Designing a nanobody against a C-type lysozyme inhibitor domain

The target is a C-type lysozyme inhibitor domain-containing protein from Marivivens.

Target sequence: MRIAAALLALLPATGQAAGLSHSIYICDREIKLDVVYVQSDGPDQAIVMAEGHIAMLSAVPSSEGKRYRNSPVASDYVWWVKDREAMLGWYDAATGNEAVVYQSCNRVSTE

Starting nanobody, numbered sequentially rather than by an antibody scheme: DVQLQASGGGSVQAGGSLRLSCVASQNISRFFWMGWYRQVPGSQRERVALIMSSDPDYAGSVEGRFTISRDNAKNSIYLQMNNLKPEDSAVYYCRAAGGGDYWGQGTQVTVSS

Folding the sequences together gives this model.
């Protein structure tokens, strides 16, 4: 009587824990904006806390700096970043237009 | 619905100067940044200069010779190109980003030795 021991091969986990960083921006009219950047194996994400809302935005291709937005099927914020400067916009899915919310944001800290 | 019109290209001898202009159809204060790119046939477009709310950002090959500036009242940006060299010969494109990503028509710059 042969006992077949099934060896379960432990496959290495392919997912990695996301890296987090928190940046504070001072924008137009000295409004403070908190942004959490999430690094992962997929598209990077930005969690933008603005105007009493929290928006999770995904990185999209950009030749200069980084641009974070949601799918174009829903209205949401758009976050543009280059170096220490950034702009917060609002994408309106009904019109396909993007309006300026804060034109000039400057990073003052990263944690 | 954003239109950018570039002008001021032309032919000049090496060591000369040209000033490029780019006029936008909307208030340029709405854009996150504007800038100039250039392209020679068979190559990718390369950044020449960007202007944001902070100091301008230049390609190393043009720093000290080129100056980008902005005039919000005229909805325009400019590229002052001094001490031009034959390797500066290219089609120059104006670009604006913020609320979209917009390109102007090119303007040819030709620098002869």
């Amino acid at each position: 009587m042969r006992i077949a021991a099934a060896l379960l091969a432990l496959l290495p986990a392919t997912g990695q824990a996301a890296g987090l960083s928190h940046s504070i921006y001072i924008c137009d009219r000295e409004i403070k904006l908190d942004v959490v950047y999430v690094q992962s194996d997929g598209p990077d994400q930005a969690i933008v806390m603005a105007e009493g809302h929290i928006a999770m935005l995904s990185a999209v291709p950009s030749s200069e700096g980084k641009r974070y937005r949601n799918s174009p099927v829903a209205s949401d914020y758009v976050w543009w970043v280059k170096d220490r400067e950034a702009m917060l916009g609002w994408y309106d899915a009904a019109t396909g237009n993007e309006a300026v919310v804060y034109q000039s944001c400057n990073r003052v800290s990263t944690e | 619905d954003v239109q950018l019109q570039a002008s001021g290209g032309g032919s000049v001898q090496a060591g000369g100067s040209l000033r490029l202009s780019c006029v936008a159809s909307q208030n340029i204060s709405r854009f996150f940044w504007m800038g100039w790119y250039r392209q020679v046939p068979g190559s990718q477009r390369e950044r020449v200069a960007l202007i944001m709310s902070s100091d301008p950002d230049y390609a190393g090959s043009v720093e000290g010779r080129f100056t980008i500036s902005r005039d919000n009242a005229k909805n325009s940006i400019y590229l002052q190109m001094n001490n031009l060299k034959p390797e500066d010969s290219a089609v120059y494109y104006c670009r604006a980003a913020g609320g979209g990503d917009y390109w102007g028509q090119g303007t040819q710059v030709t620098v002869s030795s």

Every structure and every change in binding described here comes from prediction, not measurement.

1. The first variant combines F31L in CDR1 with S54N in CDR2. In the starting design, our incumbent, F31 makes a backbone hydrogen bond to the target's Q103, and S54 hydrogen-bonds to the target's E85 through both backbone and side chain. The F31L/S54N variant is predicted to bind the target far worse. It has no reliable placement on the target, so there are no new contacts to read. Asparagine may be too long to reproduce the bonds of serine, but the two mutations cannot be judged separately.

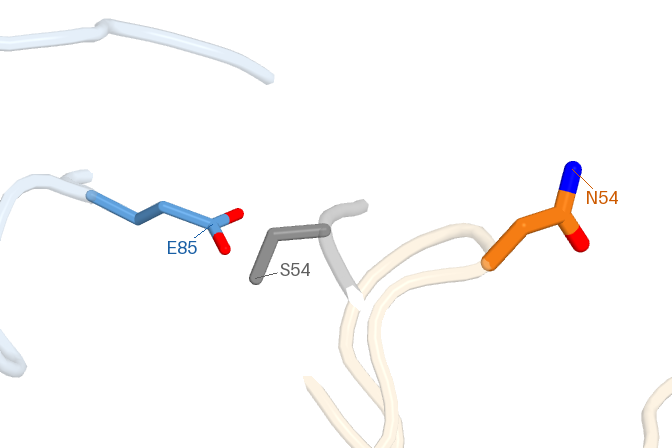
S54N beside the target's E85, with the variant laid onto the earlier design's pose; in the close-ups the old side chain is gray, the new one orange and the target's residues blue. Here and below, any dashes link polar atoms that lie close in one sampled model; a bond that most other predictions lack is treated as absent in the text.

2. M52W and D57K both lie in CDR2. M52 rests against the target's K82 and E85, while D57 forms a salt bridge with K82 and sits near the like-charged D83. M52W/D57K: a far worse binder in the prediction. The model settles on no dependable complex. A lysine at 57 would face the target's K82 with the same charge, and tryptophan is much bulkier than methionine, so either could be responsible.

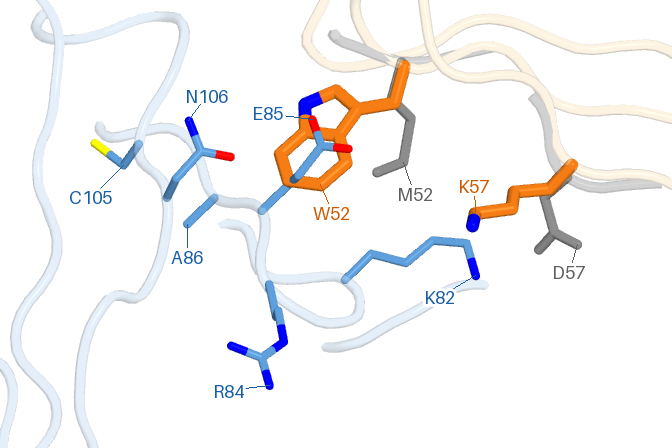
M52W and D57K laid onto the earlier pose, with the target's K82, R84, E85, A86, C105 and N106.

3. L50F enlarges a CDR2 residue that lies against the target's E64 and K82. Under L50F, predicted affinity for the target goes down sharply. How the variant would dock is uncertain. The mutation keeps the position hydrophobic, so the likely problem is shape: a rigid ring may not fit the space that leucine fills.

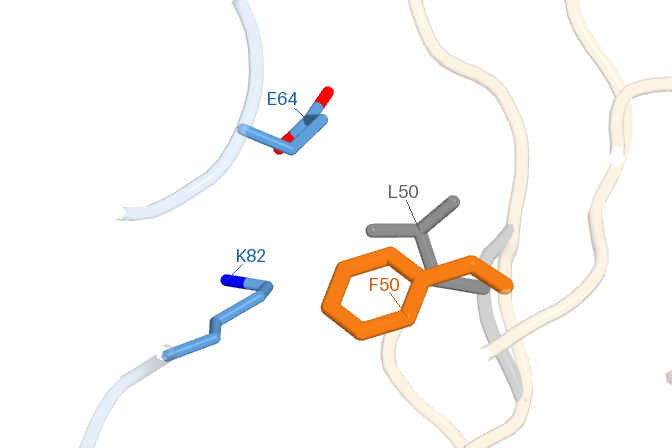
L50F laid onto the earlier pose, near the target's E64 and K82.

4. S29N is paired with F31L, both in CDR1. Each of the original residues hydrogen-bonds through its backbone to the target's Q103. The S29N/F31L variant is expected to bind the target much worse, and no trustworthy binding mode emerges. Backbone bonds depend on loop shape, which side chains can alter. F31L is shared with variant 1 and is therefore a suspect, but it has not been tested alone.

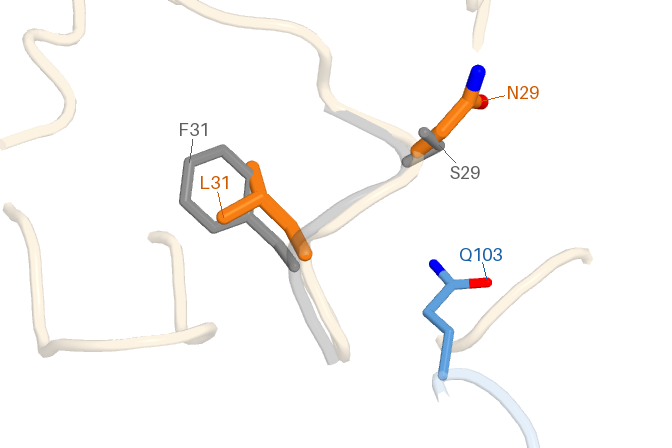
S29N and F31L laid onto the earlier pose, beside the target's Q103.

5. S54D puts an acid in place of the CDR2 serine whose backbone and hydroxyl both bond to the target's E85. S54D: a far worse predicted binder. Its position on the target is unresolved. Aspartate cannot donate a side-chain hydrogen bond, and it would bring negative charge up to a glutamate. The neutral asparagine of variant 1 also belongs to a losing design, so the small size of serine may matter as well.

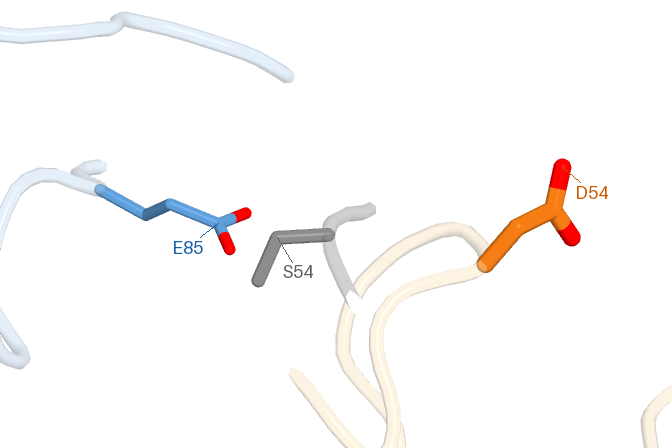
S54D laid onto the earlier pose, next to the target's E85.

6. L50S shrinks the leucine that contacts the target's E64 and K82. Under L50S, computed affinity goes down, though less steeply than under L50F. Again the model gives no convincing arrangement. Serine probably leaves a gap where leucine covers the hydrocarbon stems of these charged residues. With both a larger and a smaller replacement losing, the position appears to suit a medium-sized aliphatic side chain.

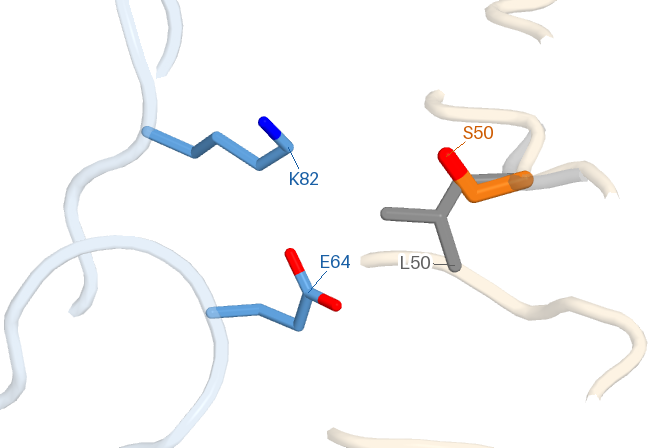
L50S laid onto the earlier pose, near the target's E64 and K82.

7. M52Q in CDR2 comes with G100R in CDR3. M52 leans on the target's K82 and E85, whereas G100 only grazes the target's W80 and E98. The M52Q/G100R variant is predicted to bind far worse, and its docking is too uncertain to interpret. Glutamine is about as long as methionine but polar, and arginine adds bulk and charge where there was no side chain. Either change might disturb the interface.

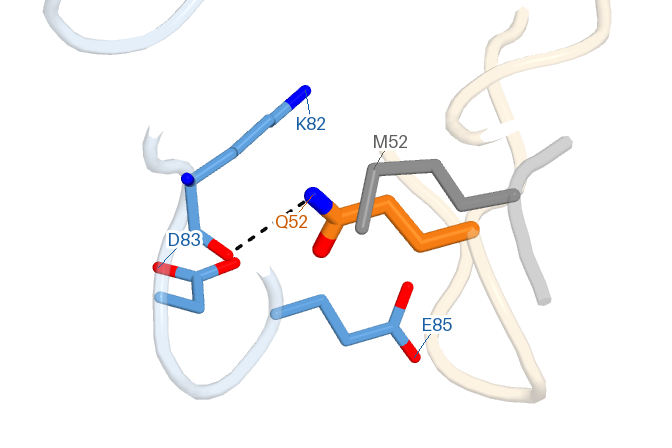
M52Q with the target's K82, D83 and E85.

8. F32L alters a CDR1 residue with a broad footprint. Its ring nestles among the target's W80, V81, K82, E85, A86 and M87, all on strands. F32L: a much worse binder, according to the model. No credible complex is found. Leucine is hydrophobic too, but it is smaller and lacks a flat face, which suggests that this patch needs the size and shape of the ring.

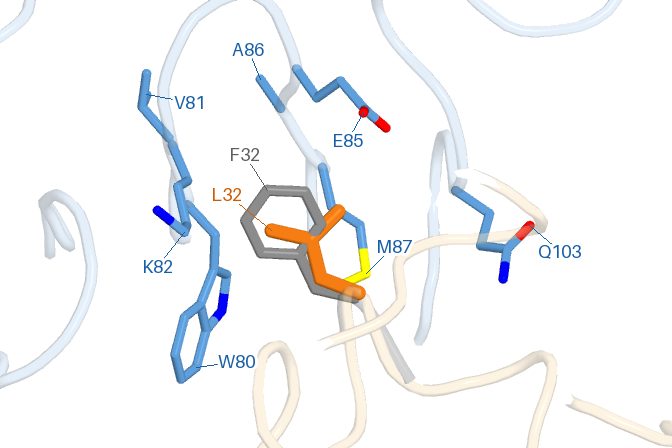
F32L laid onto the earlier pose, among the target's W80, V81, K82, E85, A86, M87 and Q103.

9. S53T adds a methyl group to a CDR2 serine that bonds to the target's E85 through backbone and side chain. Under S53T, predicted affinity holds about steady. T53 keeps the side-chain hydrogen bond to E85 but loses the backbone one. The retained hydroxyl probably explains the tolerance. With no clear gain, the starting design remains the incumbent.

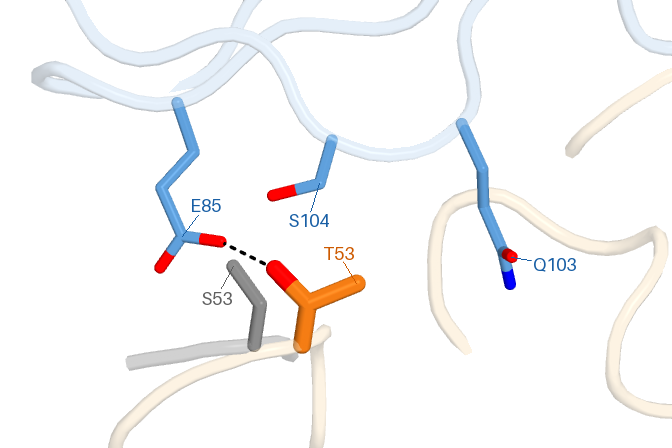
S53T with the target's E85, Q103 and S104.

10. R95K exchanges one basic residue for another at the base of CDR3, where R95 hydrogen-bonds to S63 in a target loop. The R95K variant is predicted to bind the target better. K95 keeps the bond to S63, and the binder's D101 gains a salt bridge with the target's R67. The slimmer lysine may let the neighboring part of CDR3 settle more favorably, so the benefit could be indirect. R95K is carried forward in the new incumbent.

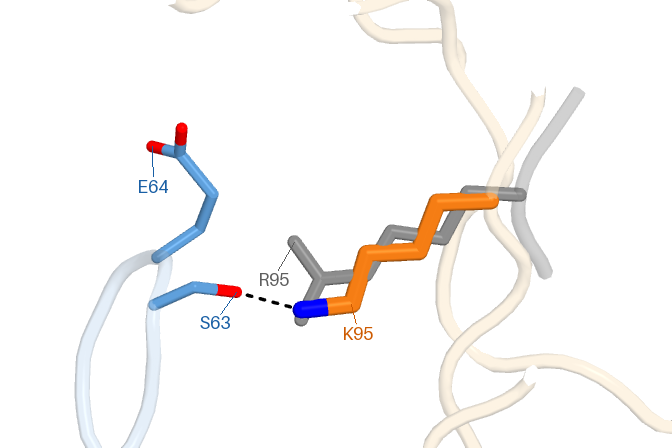
R95K with the target's S63 and E64.

11. F32R puts a long, charged side chain in place of the ring that sits by the target's W80, A86 and M87. F32R: a far worse binder in the computation. The variant cannot be placed with confidence. Arginine would bring positive charge into a largely nonpolar patch, close to the target's K82. Like leucine, it also gives up the aromatic ring.

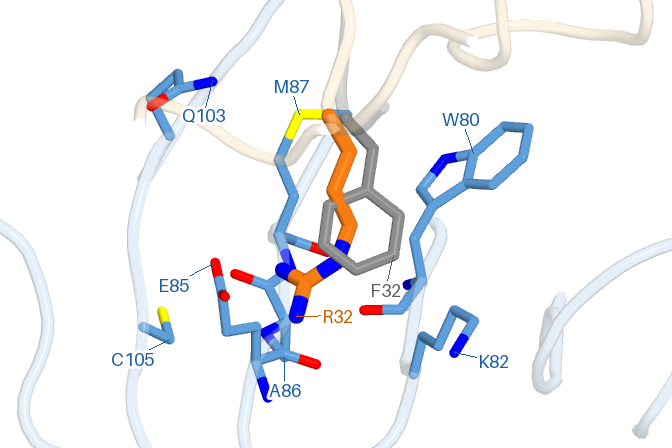
F32R laid onto the earlier pose, among the target's W80, K82, E85, A86, M87, Q103 and C105.

12. F32Y adds a hydroxyl to that same ring, and D55N neutralizes a CDR2 residue that only brushes the target's E85. Under F32Y/D55N, modelled affinity goes down. Y32 still touches the target's W80 and M87 and gains a hydrogen bond to E98, but it leaves V81, K82, E85 and A86. N55 remains marginal.

Elsewhere, the binder's W33 reaches the target's W80, and M52 trades the target's K82 for A86. The F31 bond to the target's Q103 and the D101 salt bridge to its R67 both disappear. The hydroxyl may pull the ring out of its seat, although D55N could contribute. Note that a new hydrogen bond need not repay lost packing.

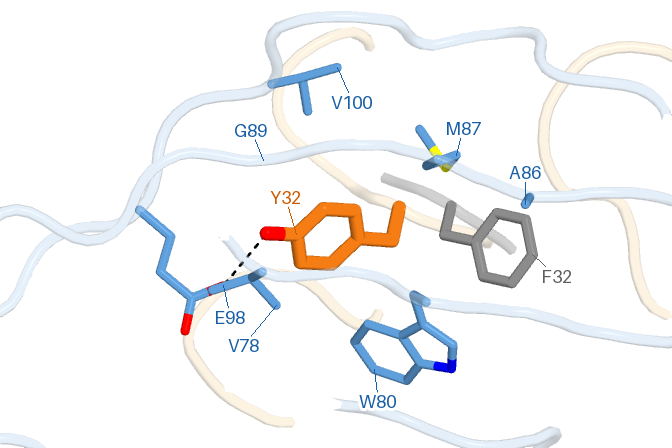
F32Y with the target's V78, W80, A86, M87, G89, E98 and V100.

13. W33H in CDR1 is combined with S53K in CDR2. In the incumbent, W33 lies against the target's E64, and S53 bonds to the target's E85 through its backbone and to S104 through its hydroxyl. The W33H/S53K variant is expected to bind far worse, with no reliable docking. Histidine offers less surface than tryptophan, and lysine may be too long for a site that accepts serine or threonine. The loss cannot be assigned to either alone.

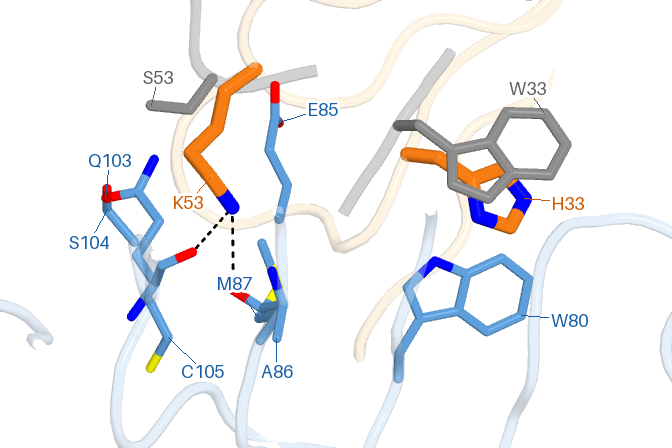
S53K and W33H with the target's W80, E85, A86, M87, Q103, S104 and C105.

14. M52W returns, this time with A97V in CDR3. M52 contacts the target's K82 and E85, and the methyl group of A97 meets the target's W80. M52W/A97V: a worse predicted binder. The geometry of the complex is left in doubt. Both mutations add bulk at existing contacts, so crowding is a plausible cause. Every replacement of M52 so far has lost, but always alongside a second mutation.

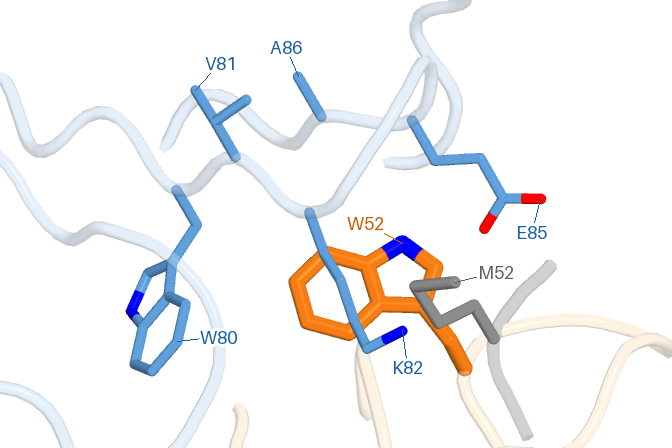
M52W with the target's W80, V81, K82, E85 and A86.

15. D55S in CDR2 is paired with A97G in CDR3. D55 makes only glancing contact with the target's E85, and A97 rests on the target's W80. Under D55S/A97G, predicted affinity goes up. S55 hydrogen-bonds to E85 through both backbone and side chain, while G97 now hardly reaches W80. The binder's D101 exchanges its salt bridge with the target's R67 for a hydrogen bond to S63, and F31 loses its bond to the target's Q103.

Replacing an acid beside E85 with a small hydrogen-bond donor is an attractive explanation, especially as N55 makes no such bonds in variant 12. However, A97G may also help by making room, and neither mutation is tested alone. Both join the incumbent.

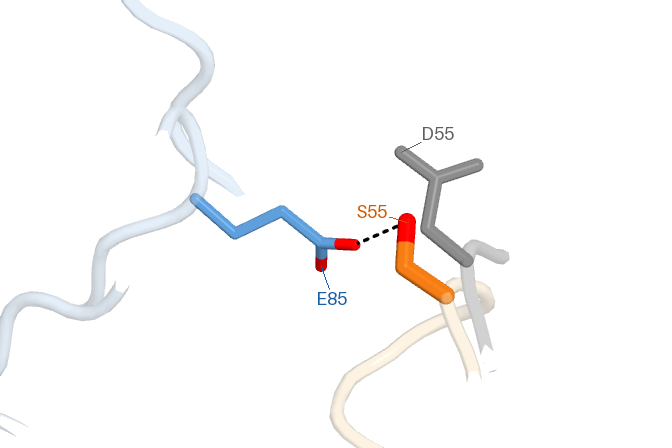
D55S beside the target's E85.

16. G100V gives a side chain to a CDR3 glycine that, in the incumbent, just skims the target's R67. The G100V variant is predicted to bind the target better. The new valine makes no consistent contact with the target, so contacts do not explain the gain. It might restrict the loop to a useful shape, but that is conjecture. G100V is carried forward.

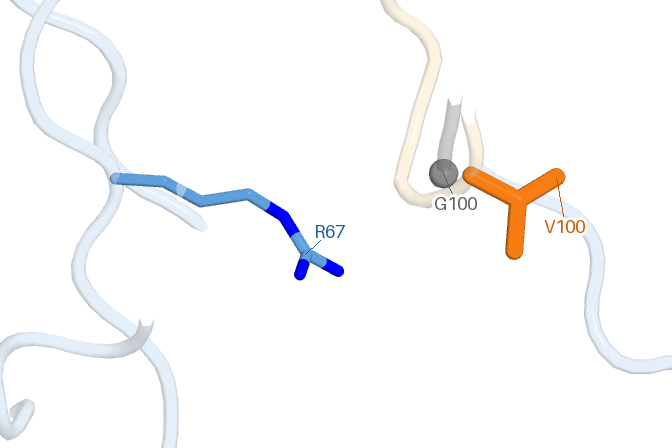
G100V near the target's R67.

17. R30P changes a CDR1 residue with only fleeting contact to the target's M87, E98 and V100. R30P: essentially no change in predicted binding. P30 settles against the target's V100. This small nonpolar contact may simply offset whatever arginine provides, or the position may matter little. The incumbent keeps R30.

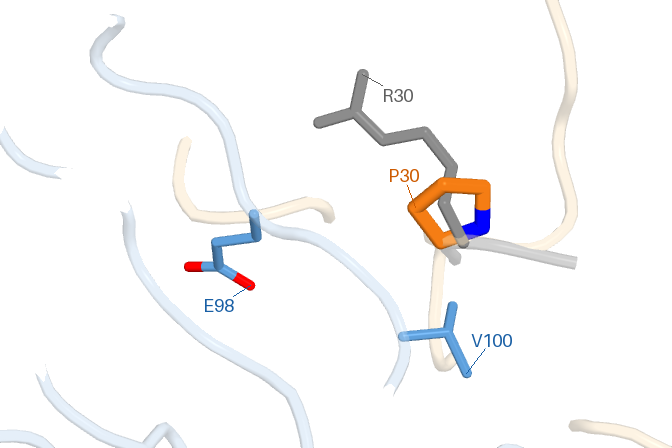
R30P with the target's E98 and V100.

18. G98V adds a branched side chain to a CDR3 glycine at the fringe of the target's W80 and E98. Under G98V, computed affinity goes down. V98 stays just as peripheral to those residues, so the contacts offer no explanation. The loop may need glycine's backbone freedom here. Compare variant 16: the same substitution has the opposite predicted effect two residues away.

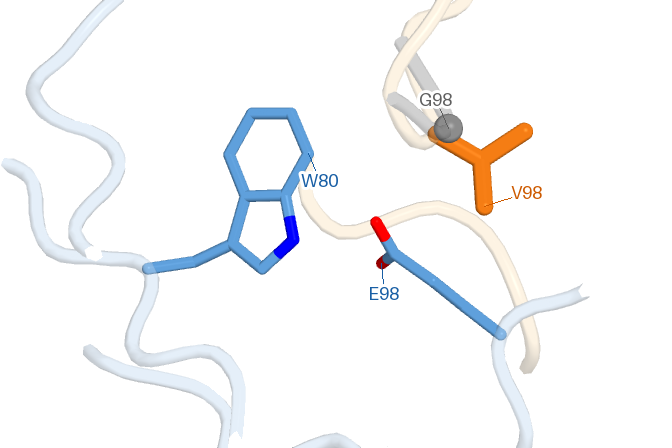
G98V with the target's W80 and E98.

The best design overall is variant 16, which carries D55S, R95K, A97G and G100V. It is predicted to bind far better than the starting nanobody, and the model has moderate confidence in its interface.

Final sequence: DVQLQASGGGSVQAGGSLRLSCVASQNISRFFWMGWYRQVPGSQRERVALIMSSSPDYAGSVEGRFTISRDNAKNSIYLQMNNLKPEDSAVYYCKAGGGVDYWGQGTQVTVSS

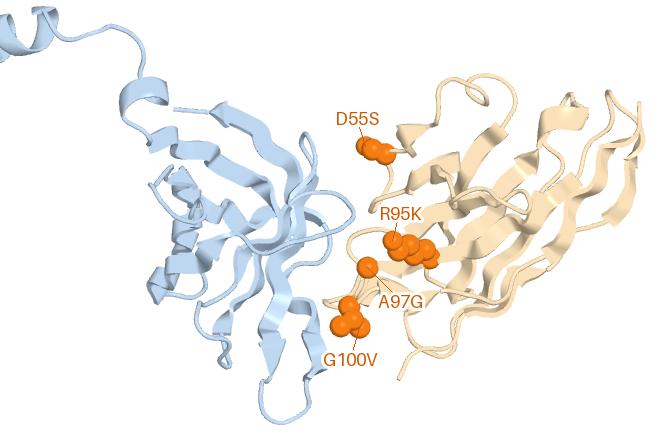
The whole final complex, with the target in pale blue, the binder in pale orange and the side chains that differ from the start as orange spheres.

What does this target want from a binder? The predictions favor a phenylalanine at binder position 32, seated among the target's W80, V81, K82, E85, A86 and M87. Around the target's E85 they favor small hydroxyl side chains: serine at 53, 54 and 55, with threonine tolerated at 53. The target's K82 is met by the hydrophobic L50 and M52 and by the negative charge of D57. The target's E64 is held by L50, W33 and two framework residues, Y37 through a hydrogen bond and R47 through a salt bridge, although those two were never varied. In CDR3, the predictions favor lysine over arginine at 95, facing the target's S63, along with glycine at 98 and valine at 100. Glycine at 97 is supported only in combination with S55.

The predictions argue against replacing F32, making L50 larger or smaller, or placing an acid at 54 beside the target's E85. On the weaker evidence of paired mutations, they also discourage a positive charge at 57, leucine at 31, histidine at 33, a long side chain at 53, and changes to M52. Overall, they favor keeping the central packing intact and making modest changes at its edges.